Nanobody design against a Cohaesibacter HAD family hydrolase

A glutamate on one of the target's helices sits at the center of this site, with acidic neighbors on one side and a hydrophobic patch of leucine and isoleucine on the other. The target is a HAD family hydrolase from Cohaesibacter, possibly a single domain of it, and the binder is a nanobody. Every structure and outcome here is computed, and no binding has been measured.

Target sequence: MIKALIFDVDGILAETEEAHRRAFNDTFEFFHLDWYWSKETYHKLLRITGGKERMRAYQKAHPNGLRTLQDPEIRAIYKAKMRRYRDLLSEGLLSLRAGVKELIAHALHRGLRLAIATTAKRPHVEALCRSCWGQEADEIFEVVAACEDMGHKGAESNLYDLALDRLGLTAQECLAFEGSQSGIASAKAAGLAVYATPSLYCQQDDLSAADWVSDHIKPDHILAITTGKAGP

Starting nanobody: QVQLVESGGGLVQAGGSLRLSCGASGTILRFNPIGWYRQASGKQRELVASIHASGSTKYADSVKGRFTISRDNAKNTVYLQMNSLKPEDTAVYYCKAIVITEDGAENYWGQGTQVTVSS

In silico complex, binder last:
């Protein structure tokens, strides 16, 4: 019997990469760059880890721009972009994905426990929760295992293992929500069953390791899974 | 519809103890996050302690080790045990419930109970 739901944030609760793309484009305009990242351009850049690295790769691929950014300038622009991202979330420009708000409300009513396991930074998780619910993350989620909680250099640490430890539950008592091949792999490595809902940018990912795949969170199906009344 | 009722406040000497109670109709205290907040005269309301439906707790730094929040689901009541009280703990104490629905989150506040700690 499932006792807890464990959510990744980016692309699962909300399409946060679209807020990042908007923040990048707003920041490029503020710094008077001639850069604009369309959804298609950003999708290709997402193959590169790191926002500063994406800027460097974009500049290298577009050598005829108005100016060539130096490394200190790239760092300053990225810092401004992260501030703009948080402002966008606080302004309410990003909403929860379909089914998320209903699932969380119904899960709480049924006495299910809620947790977050995410590589996102805690201030971004807080900004999303304030924007979408008007609440701090820990007012909704009993456990928040975020980027800052990775803590242990050199240890093979998994945020899902940390969430399970803080919940005091076994992996078999929990259901994870993921949207990418790598996120599914992380949850499966912790022994969790996975309900996968691919994000906008992960539609082409191999999701076959997940126990369920759906285009969005379907609360009735998930709640039936938690009672053992639904199979794959 | 939902009413939160605080009780247990009063006047106490420094170093003393009080137990606040927050009662509610229905099951609101069983399935939802519940917090105690306080507001001293002329200051903003601040979180003191909170308890999740699972029993997980959080405390303000100023009260850690002195205050304990607990829940009794059979009595539909949340308690705040306050030990080693200091004059700076003087405030009106409010119980808050956060009810999460498919339309969002709603906050319910009690009327408050006065706690006065004499030096």
């Amino acid at each position: 019997m499932i006792k807890a739901l464990i959510f990744d944030v980016d692309g699962i609760l909300a399409e946060t990469e679209e807020a990042h793309r908007r923040a990048f484009n707003d920041t490029f305009e503020f710094f008077h760059l001639d850069w604009y990242w369309s959804k298609e351009t950003y999708h290709k850049l997402l193959r590169i880890t790191g926002g500063k690295e994406r800027m460097r790769a974009y500049q290298k691929a577009h050598p005829n721009g108005l100016r060539t950014l130096q490394d200190p300038e790239i760092r300053a622009i990225y810092k401004a972009k992260m501030r703009r991202y948080r402002d966008l979330l606080s302004e309410g420009l990003l909403s929860l994905r379909a089914g998320v708000k209903e699932l969380i409300a119904h899960a709480l009513h049924r006495g299910l426990r809620l947790a977050i396991a995410t590589t996102a930074k805690r201030p971004h998780v807080e900004a999303l929760c304030r924007s979408c619910w008007g609440q701090e993350a820990d007012e909704i989620f009993e456990v928040v295992a975020a980027c800052e909680d990775m803590g242990h250099k050199g240890a093979e640490s998994n945020l899902y293992d940390l969430a399970l430890d803080r919940l005091g539950l076994t992996a078999q008592e929990c259901l994870a929500f993921e949207g990418s091949q790598s996120g599914i792999a992380s949850a499966k490595a912790a022994g969790l069953a996975v309900y996968a809902t691919p994000s906008l940018y992960c539609q082409q990912d191999d999701l076959s390791a997940a126990d369920w795949v759906s285009d969005h969170i379907k609360p009735d199906h998930i709640l039936a899974i938690t009672t053992g009344k639904a199979g794959p | 519809q939902v009413q939160l009722v605080e009780s247990g406040g009063g006047l106490v000497q420094a170093g003393g103890s009080l137990r606040l109670s927050c009662g509610a109709s229905g099951t609101i205290l069983r399935f939802n996050p519940i917090g105690w907040y306080r507001q001293a005269s002329g200051k903003q309301r601040e979180l003191v302690a909170s308890i999740h439906a699972s029993g997980s707790t959080k405390y303000a730094d100023s009260v850690k080790g002195r205050f304990t929040i607990s829940r009794d689901n059979a009595k539909n009541t949340v308690y705040l045990q306050m030990n080693s009280l200091k004059p700076e703990d003087t405030a009106v104490y409010y119980c808050k419930a956060i009810v999460i629905t498919e339309d969002g989150a709603e906050n319910y506040w009690g009327q408050g109970t006065q706690v006065t700690v004499s030096s």

Numbering runs sequentially along each chain and follows no antibody scheme. The central glutamate is target E139, which initially forms a salt bridge with binder K96 and a hydrogen bond with framework Y37. CDR2 lies against target D138, E142 and R113, while CDR3 reaches Q135 and the hydrophobic L108 and I140. Mutations are always in the binder, and each design is compared with the baseline, the best design up to that point.

The first design carries E102T in CDR3, where the binder's glutamate rests against a like charge, the target's own E102. The mutation is predicted to be harmless, and the baseline stays. Threonine touches the same residue without the repulsion, which suggests that the pairing costs little.

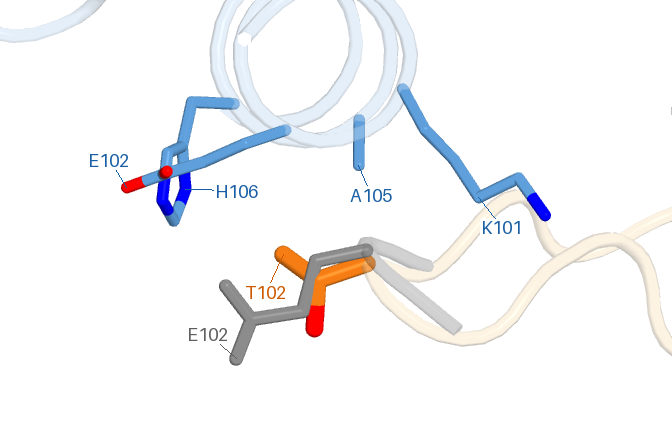
E102T near target K101, E102, A105 and H106, with the old side chain gray, the new one orange and target residues blue. These views use one predicted model apiece and draw its polar contacts as dashes; only those that persist from model to model count as bonds in the text.

The next design combines N32H, S56L and D103R. N32 in CDR1 has no consistent contact, S56 in CDR2 lies against target E142, and D103 in CDR3 grazes target K101. The combination is predicted to bind more tightly and becomes the baseline. Positions 32 and 103 stay about as detached as before, L56 still meets E142, and binder I100 loses target I140. Leucine may cover more of the glutamate's carbon chain, and arginine may suit an acidic surface, but no mutation can be credited individually.

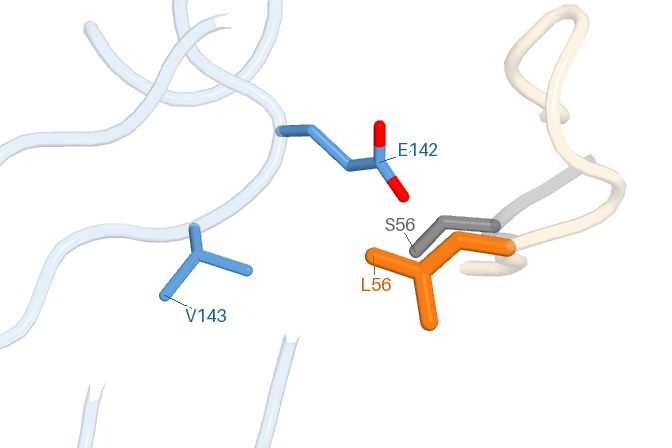
S56L beside target E142 and V143.

A53R lengthens a CDR2 residue that has no lasting contact with the target. It is predicted to be helpful and is carried forward. The arginine donates a hydrogen bond to the backbone of target L108, well beyond the reach of alanine, and this added anchor is the likely benefit. In the new baseline, binder H32 also lies against L108.

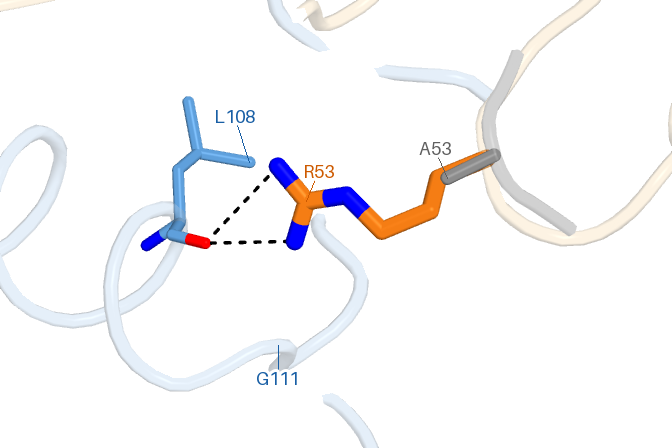
A53R with target L108 and G111.

P33L and E102Y come together. P33 in CDR1 sits on target E139, while binder E102, still near target E102, now hydrogen bonds to target H106. The pair is predicted to be harmless and is not kept. L33 only brushes target D138 and E139, and Y102 only brushes target K101 and A105. Binder H32 and K58 gain backbone hydrogen bonds to target I140 and E142, respectively, so gains and losses may cancel.

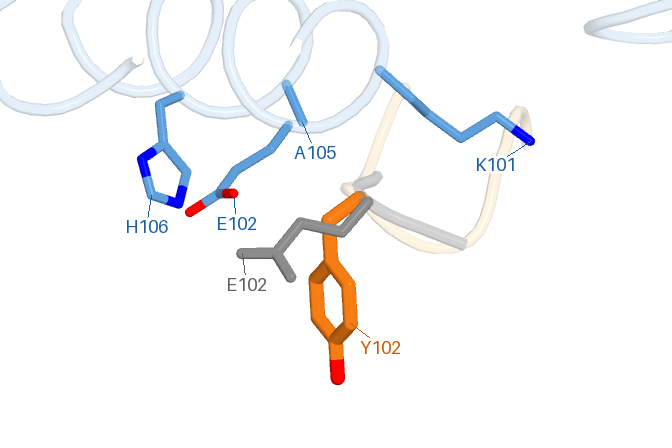
E102Y among target K101, E102, A105 and H106.

K58E, E102L and N107S alter three polar contacts: the K58 salt bridge to target D138, the binder E102 bond to target H106, and the N107 bond to target Q135. This design is predicted to bind far more weakly, and no reliable pose emerges. The charge reversal is a plausible culprit, since it would put an acid beside D138, but it is not tested alone.

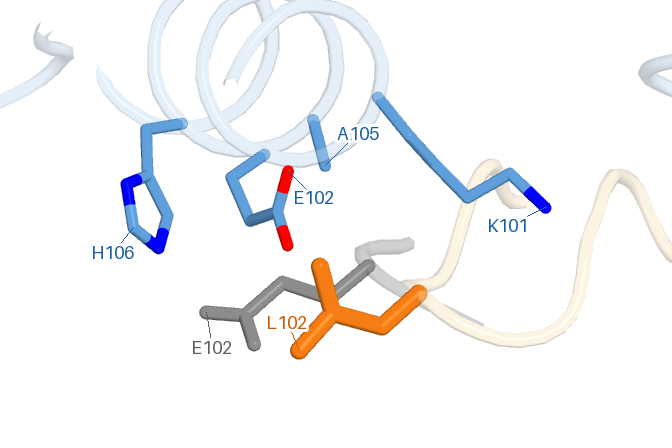
E102L near target K101, E102, A105 and H106.

Another design brings in H32Y, P33Y and S54T. H32 touches target L108, P33 touches E139, and S54 in CDR2 lies against R113 while hydrogen bonding to E142. Together they are predicted to be very harmful. All three positions keep their partners, and Y32 adds a bond to the target I140 backbone. However, the pose shifts, binder R53 trades the backbone of target L108 for that of G111, and the bond to H106 disappears. The added bulk may push the binder out of register.

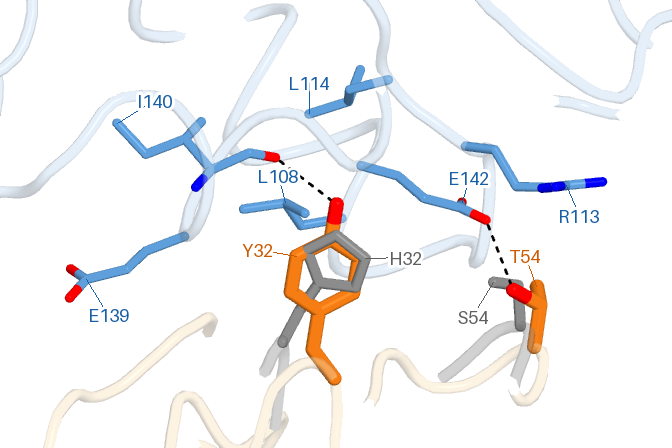
H32Y and S54T with target L108, R113, E139, I140 and E142.

I100S and E102D shorten two CDR3 side chains, the isoleucine resting on target L108 and the glutamate bonded to target H106. The prediction is for much weaker binding, with no dependable pose. Since position 102 tolerates threonine, the likelier cause is the loss of hydrophobic cover over L108, although aspartate may contribute.

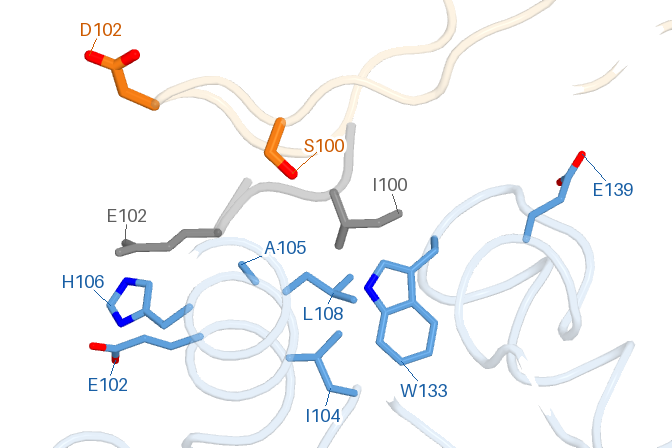
I100S and E102D laid onto the earlier pose, near target E102, H106, L108 and W133.

H32E exchanges the histidine that contacts target L108 for an acid. It is predicted to be harmful, so the histidine stays. Glutamate still touches L108, and the contacts alone do not explain the decline. A negative charge probably fits poorly between a leucine and the backbone carbonyls around target E139 and I140.

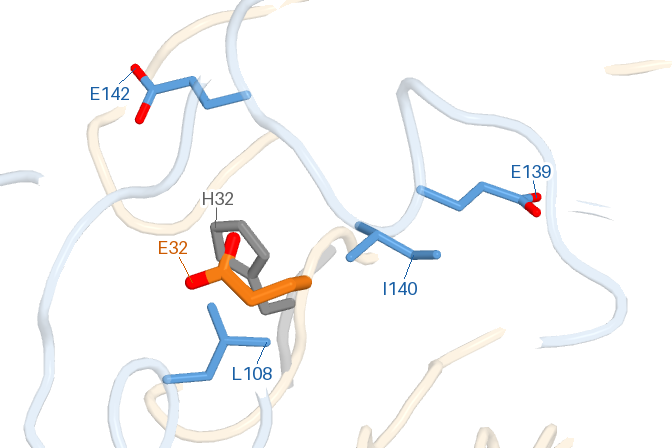
H32E with target L108, E139, I140 and E142.

K96S and A105Q change the CDR3 lysine paired with target E139 and the small CDR3 residue lying against target Q135. The design is predicted to bind far more weakly and cannot be placed with confidence. Serine cannot replace the salt bridge, and glutamine may crowd the space beside Q135; either could be responsible.

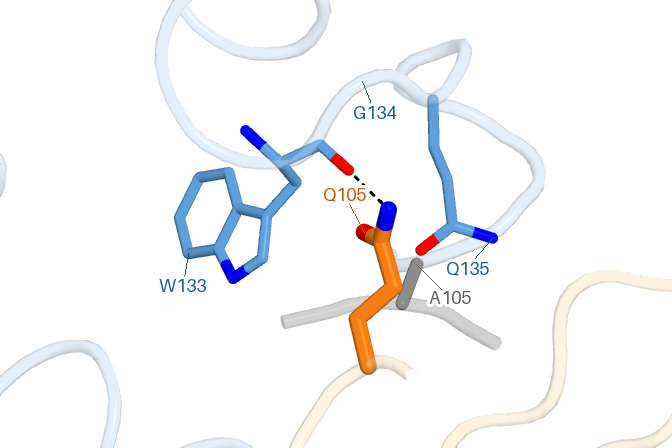
A105Q near target W133, G134 and Q135.

P33L returns, this time with H52F. P33 sits on target E139, and H52 in CDR2 touches E142 and hydrogen bonds to the D138 backbone. This pairing is predicted to be helpful and becomes the baseline. L33 keeps the E139 contact, while F52 gives up the hydrogen bond and lies against both target F141 and E142. Binder H32 now touches target I140 and bonds to its backbone, and K58 bonds to the F141 backbone. Better nonpolar packing may seat both loops more closely. P33L brought no gain alongside E102Y, which hints at a role for phenylalanine without isolating it.

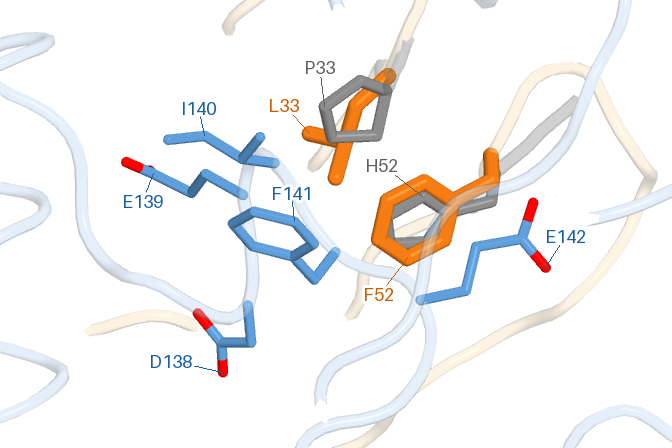
H52F and P33L against target D138, E139, I140, F141 and E142.

F52L, I100T and A105T follow. In the baseline, F52 contacts target F141 and E142, I100 spans L108 and I140, and binder A105 touches Q135. The set is predicted to be strongly harmful. L52 loses F141, T100 leaves I140 and hydrogen bonds to target H109, and T105 drifts off Q135. Binder K58 also loses its backbone bonds. New polar contacts appear, but they apparently cannot replace the lost packing.

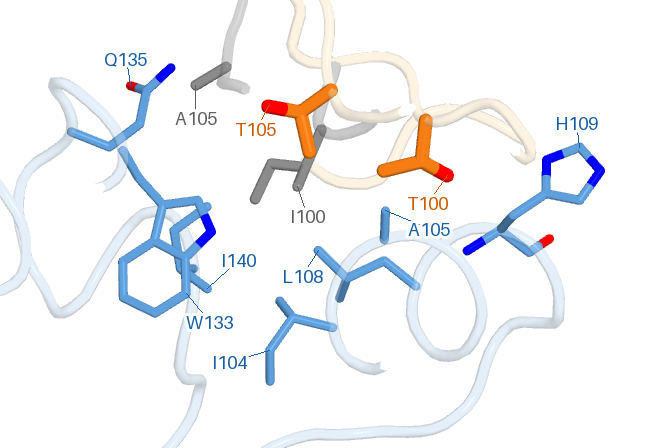
I100T and A105T near target L108, H109, Q135 and I140.

The next mutations are H32K and S54Y. H32 now lies against target L108 and I140 and bonds to the backbone of E139 and I140, while S54 contacts R113 and E142. Binding is predicted to be much weaker, and the model finds no convincing pose. A flexible lysine may not reproduce the histidine's fit, and tyrosine may be too large for the serine's place.

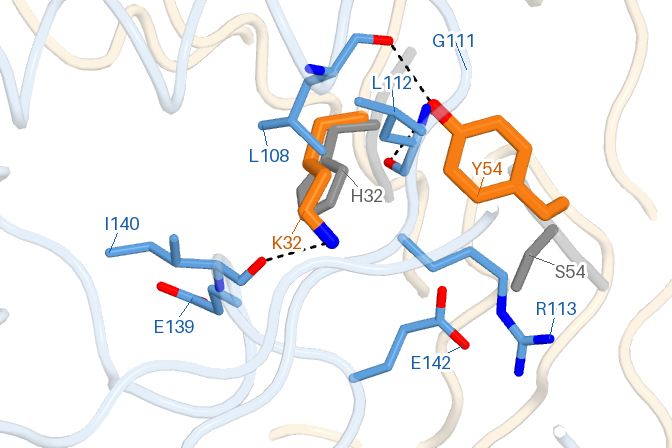
H32K and S54Y with target L108, R113, E139, I140 and E142.

K96Y and A105L replace the salt bridge partner of target E139 and the alanine beside target Q135. The design is predicted to bind more weakly. Y96 touches E139 and hydrogen bonds to it, while L105 turns to target L108. Binder L33 loses E139, and I100 moves from target I140 toward H109. A neutral bond may be a poor substitute for the charge pair, or the larger residues may displace their neighbors.

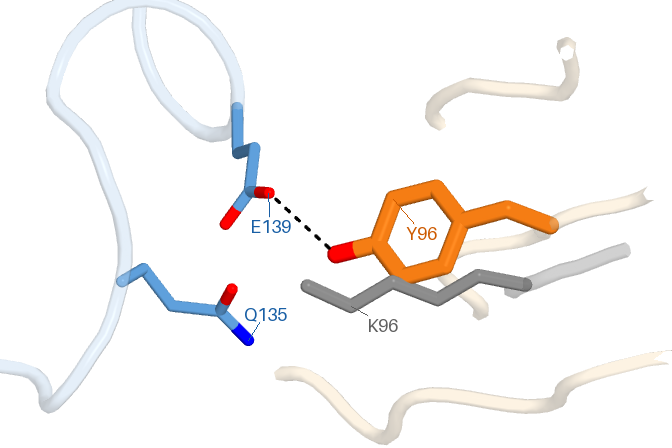
K96Y beside target Q135 and E139.

H32N, K58F and E102T are then applied together. H32 holds target L108, I140 and the nearby backbone, K58 contacts D138 and the backbone of F141 and E142, and binder E102 bonds to target H106. The result is predicted to be very harmful. The nanobody adopts a different pose, with F58 against target E102, A105 and H106, N32 keeping only its bond to the E139 backbone, and T102 skimming E142. E102T was harmless alone in an earlier background, so suspicion falls on the other two mutations.

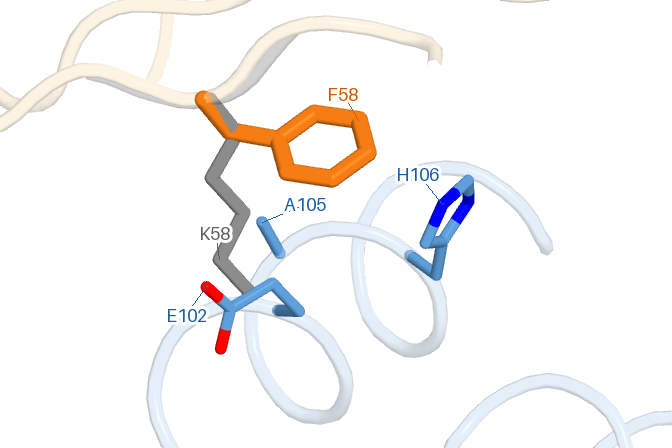
K58F near target E102, A105 and H106, with the old binder laid onto the new pose.

F52T, T101E and E102R change the ring against target F141 and E142, a CDR3 threonine that grazes target K101 and A105, and the glutamate facing target E102 and H106. Far weaker binding is predicted. T52 hydrogen bonds to E142 but loses F141, E101 remains peripheral, and R102 touches target E102 without a salt bridge. Binder K58 loses its bond to F141, and I100 loses I140. As with F52L, removing the ring may loosen the interface, though other mutations again accompany it.

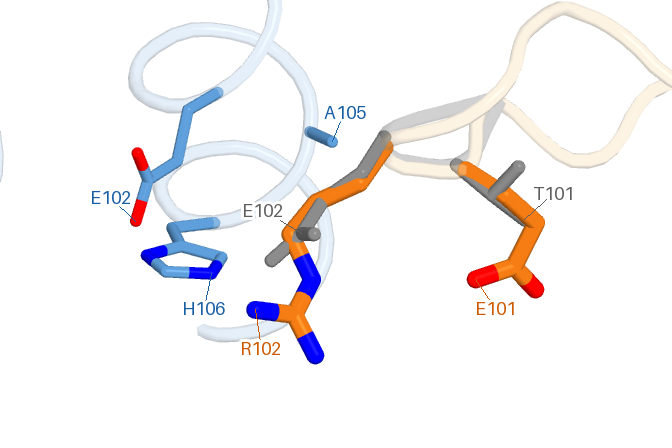
E102R and T101E near target E102, A105 and H106.

L33Y puts an aromatic side chain where leucine rests on target E139. It is predicted to be harmless, and the baseline keeps leucine. Tyrosine holds the same contact, while binder K96 gains a bond to target Q135 and K58 loses one to F141. Position 33 seems to have room, so tyrosine here is unlikely to explain by itself the earlier decline with H32Y and S54T.

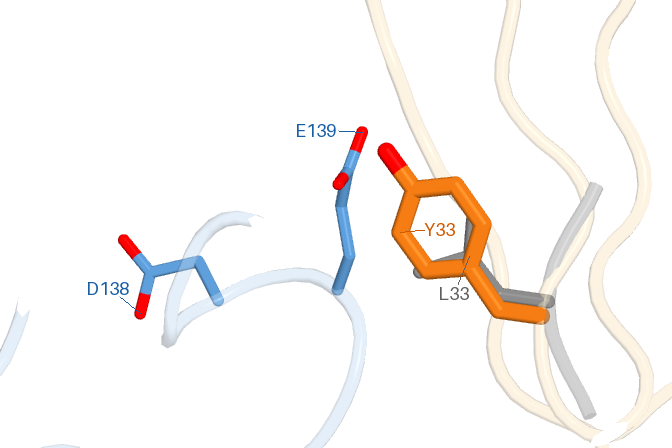
L33Y beside target D138 and E139.

S54N and A105M enlarge the serine contacting target R113 and E142 and the alanine against target Q135. The two are predicted to be highly harmful together. N54 keeps the E142 bond but loses R113, and M105 reaches target I140 as well as Q135. Meanwhile, binder H32 loses I140 and F52 loses F141. The methionine may compete with H32 for space, although the asparagine could also disturb CDR2.

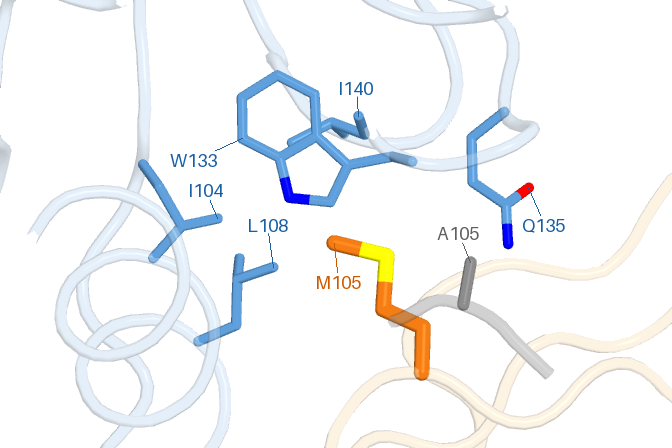
A105M among target L108, W133, Q135 and I140.

The best design overall is the baseline carrying N32H, P33L, H52F, A53R, S56L and D103R. It is predicted to bind far more tightly than the starting nanobody, and its interface is modelled with confidence.

Final nanobody: QVQLVESGGGLVQAGGSLRLSCGASGTILRFHLIGWYRQASGKQRELVASIFRSGLTKYADSVKGRFTISRDNAKNTVYLQMNSLKPEDTAVYYCKAIVITERGAENYWGQGTQVTVSS

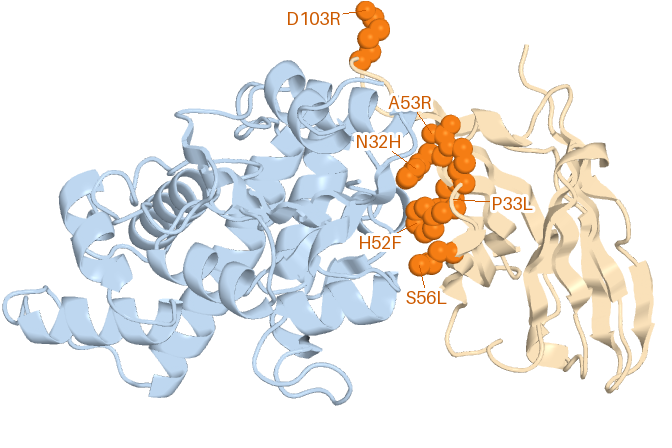
The final complex, with the target pale blue, the binder pale orange and side chains that differ from the start shown as orange spheres.

The predictions favor a binder that meets this target's acids with lysines and covers the neighboring hydrophobic surface. Target E139 is best served by K96 and Y37, target D138 and the nearby backbone by K58, and target Q135 by I98 and N107. The favored packing places I100 and H32 on target L108 and I140, aromatic F52 on F141, and L56 on E142. The clearest single gain is R53, a long donor that reaches the backbone of target L108.

The predictions argue against an acid at binder position 32 and, less directly, against losing either lysine, making position 100 polar or removing the ring at 52. They also favor keeping S54 and binder A105 small, since every design that enlarges either is predicted to bind more weakly. Apart from H32E, these warnings rest on combined mutations. Binder positions 33 and 102 appear more forgiving, and relieving the like charge at 102 brings no predicted gain by itself.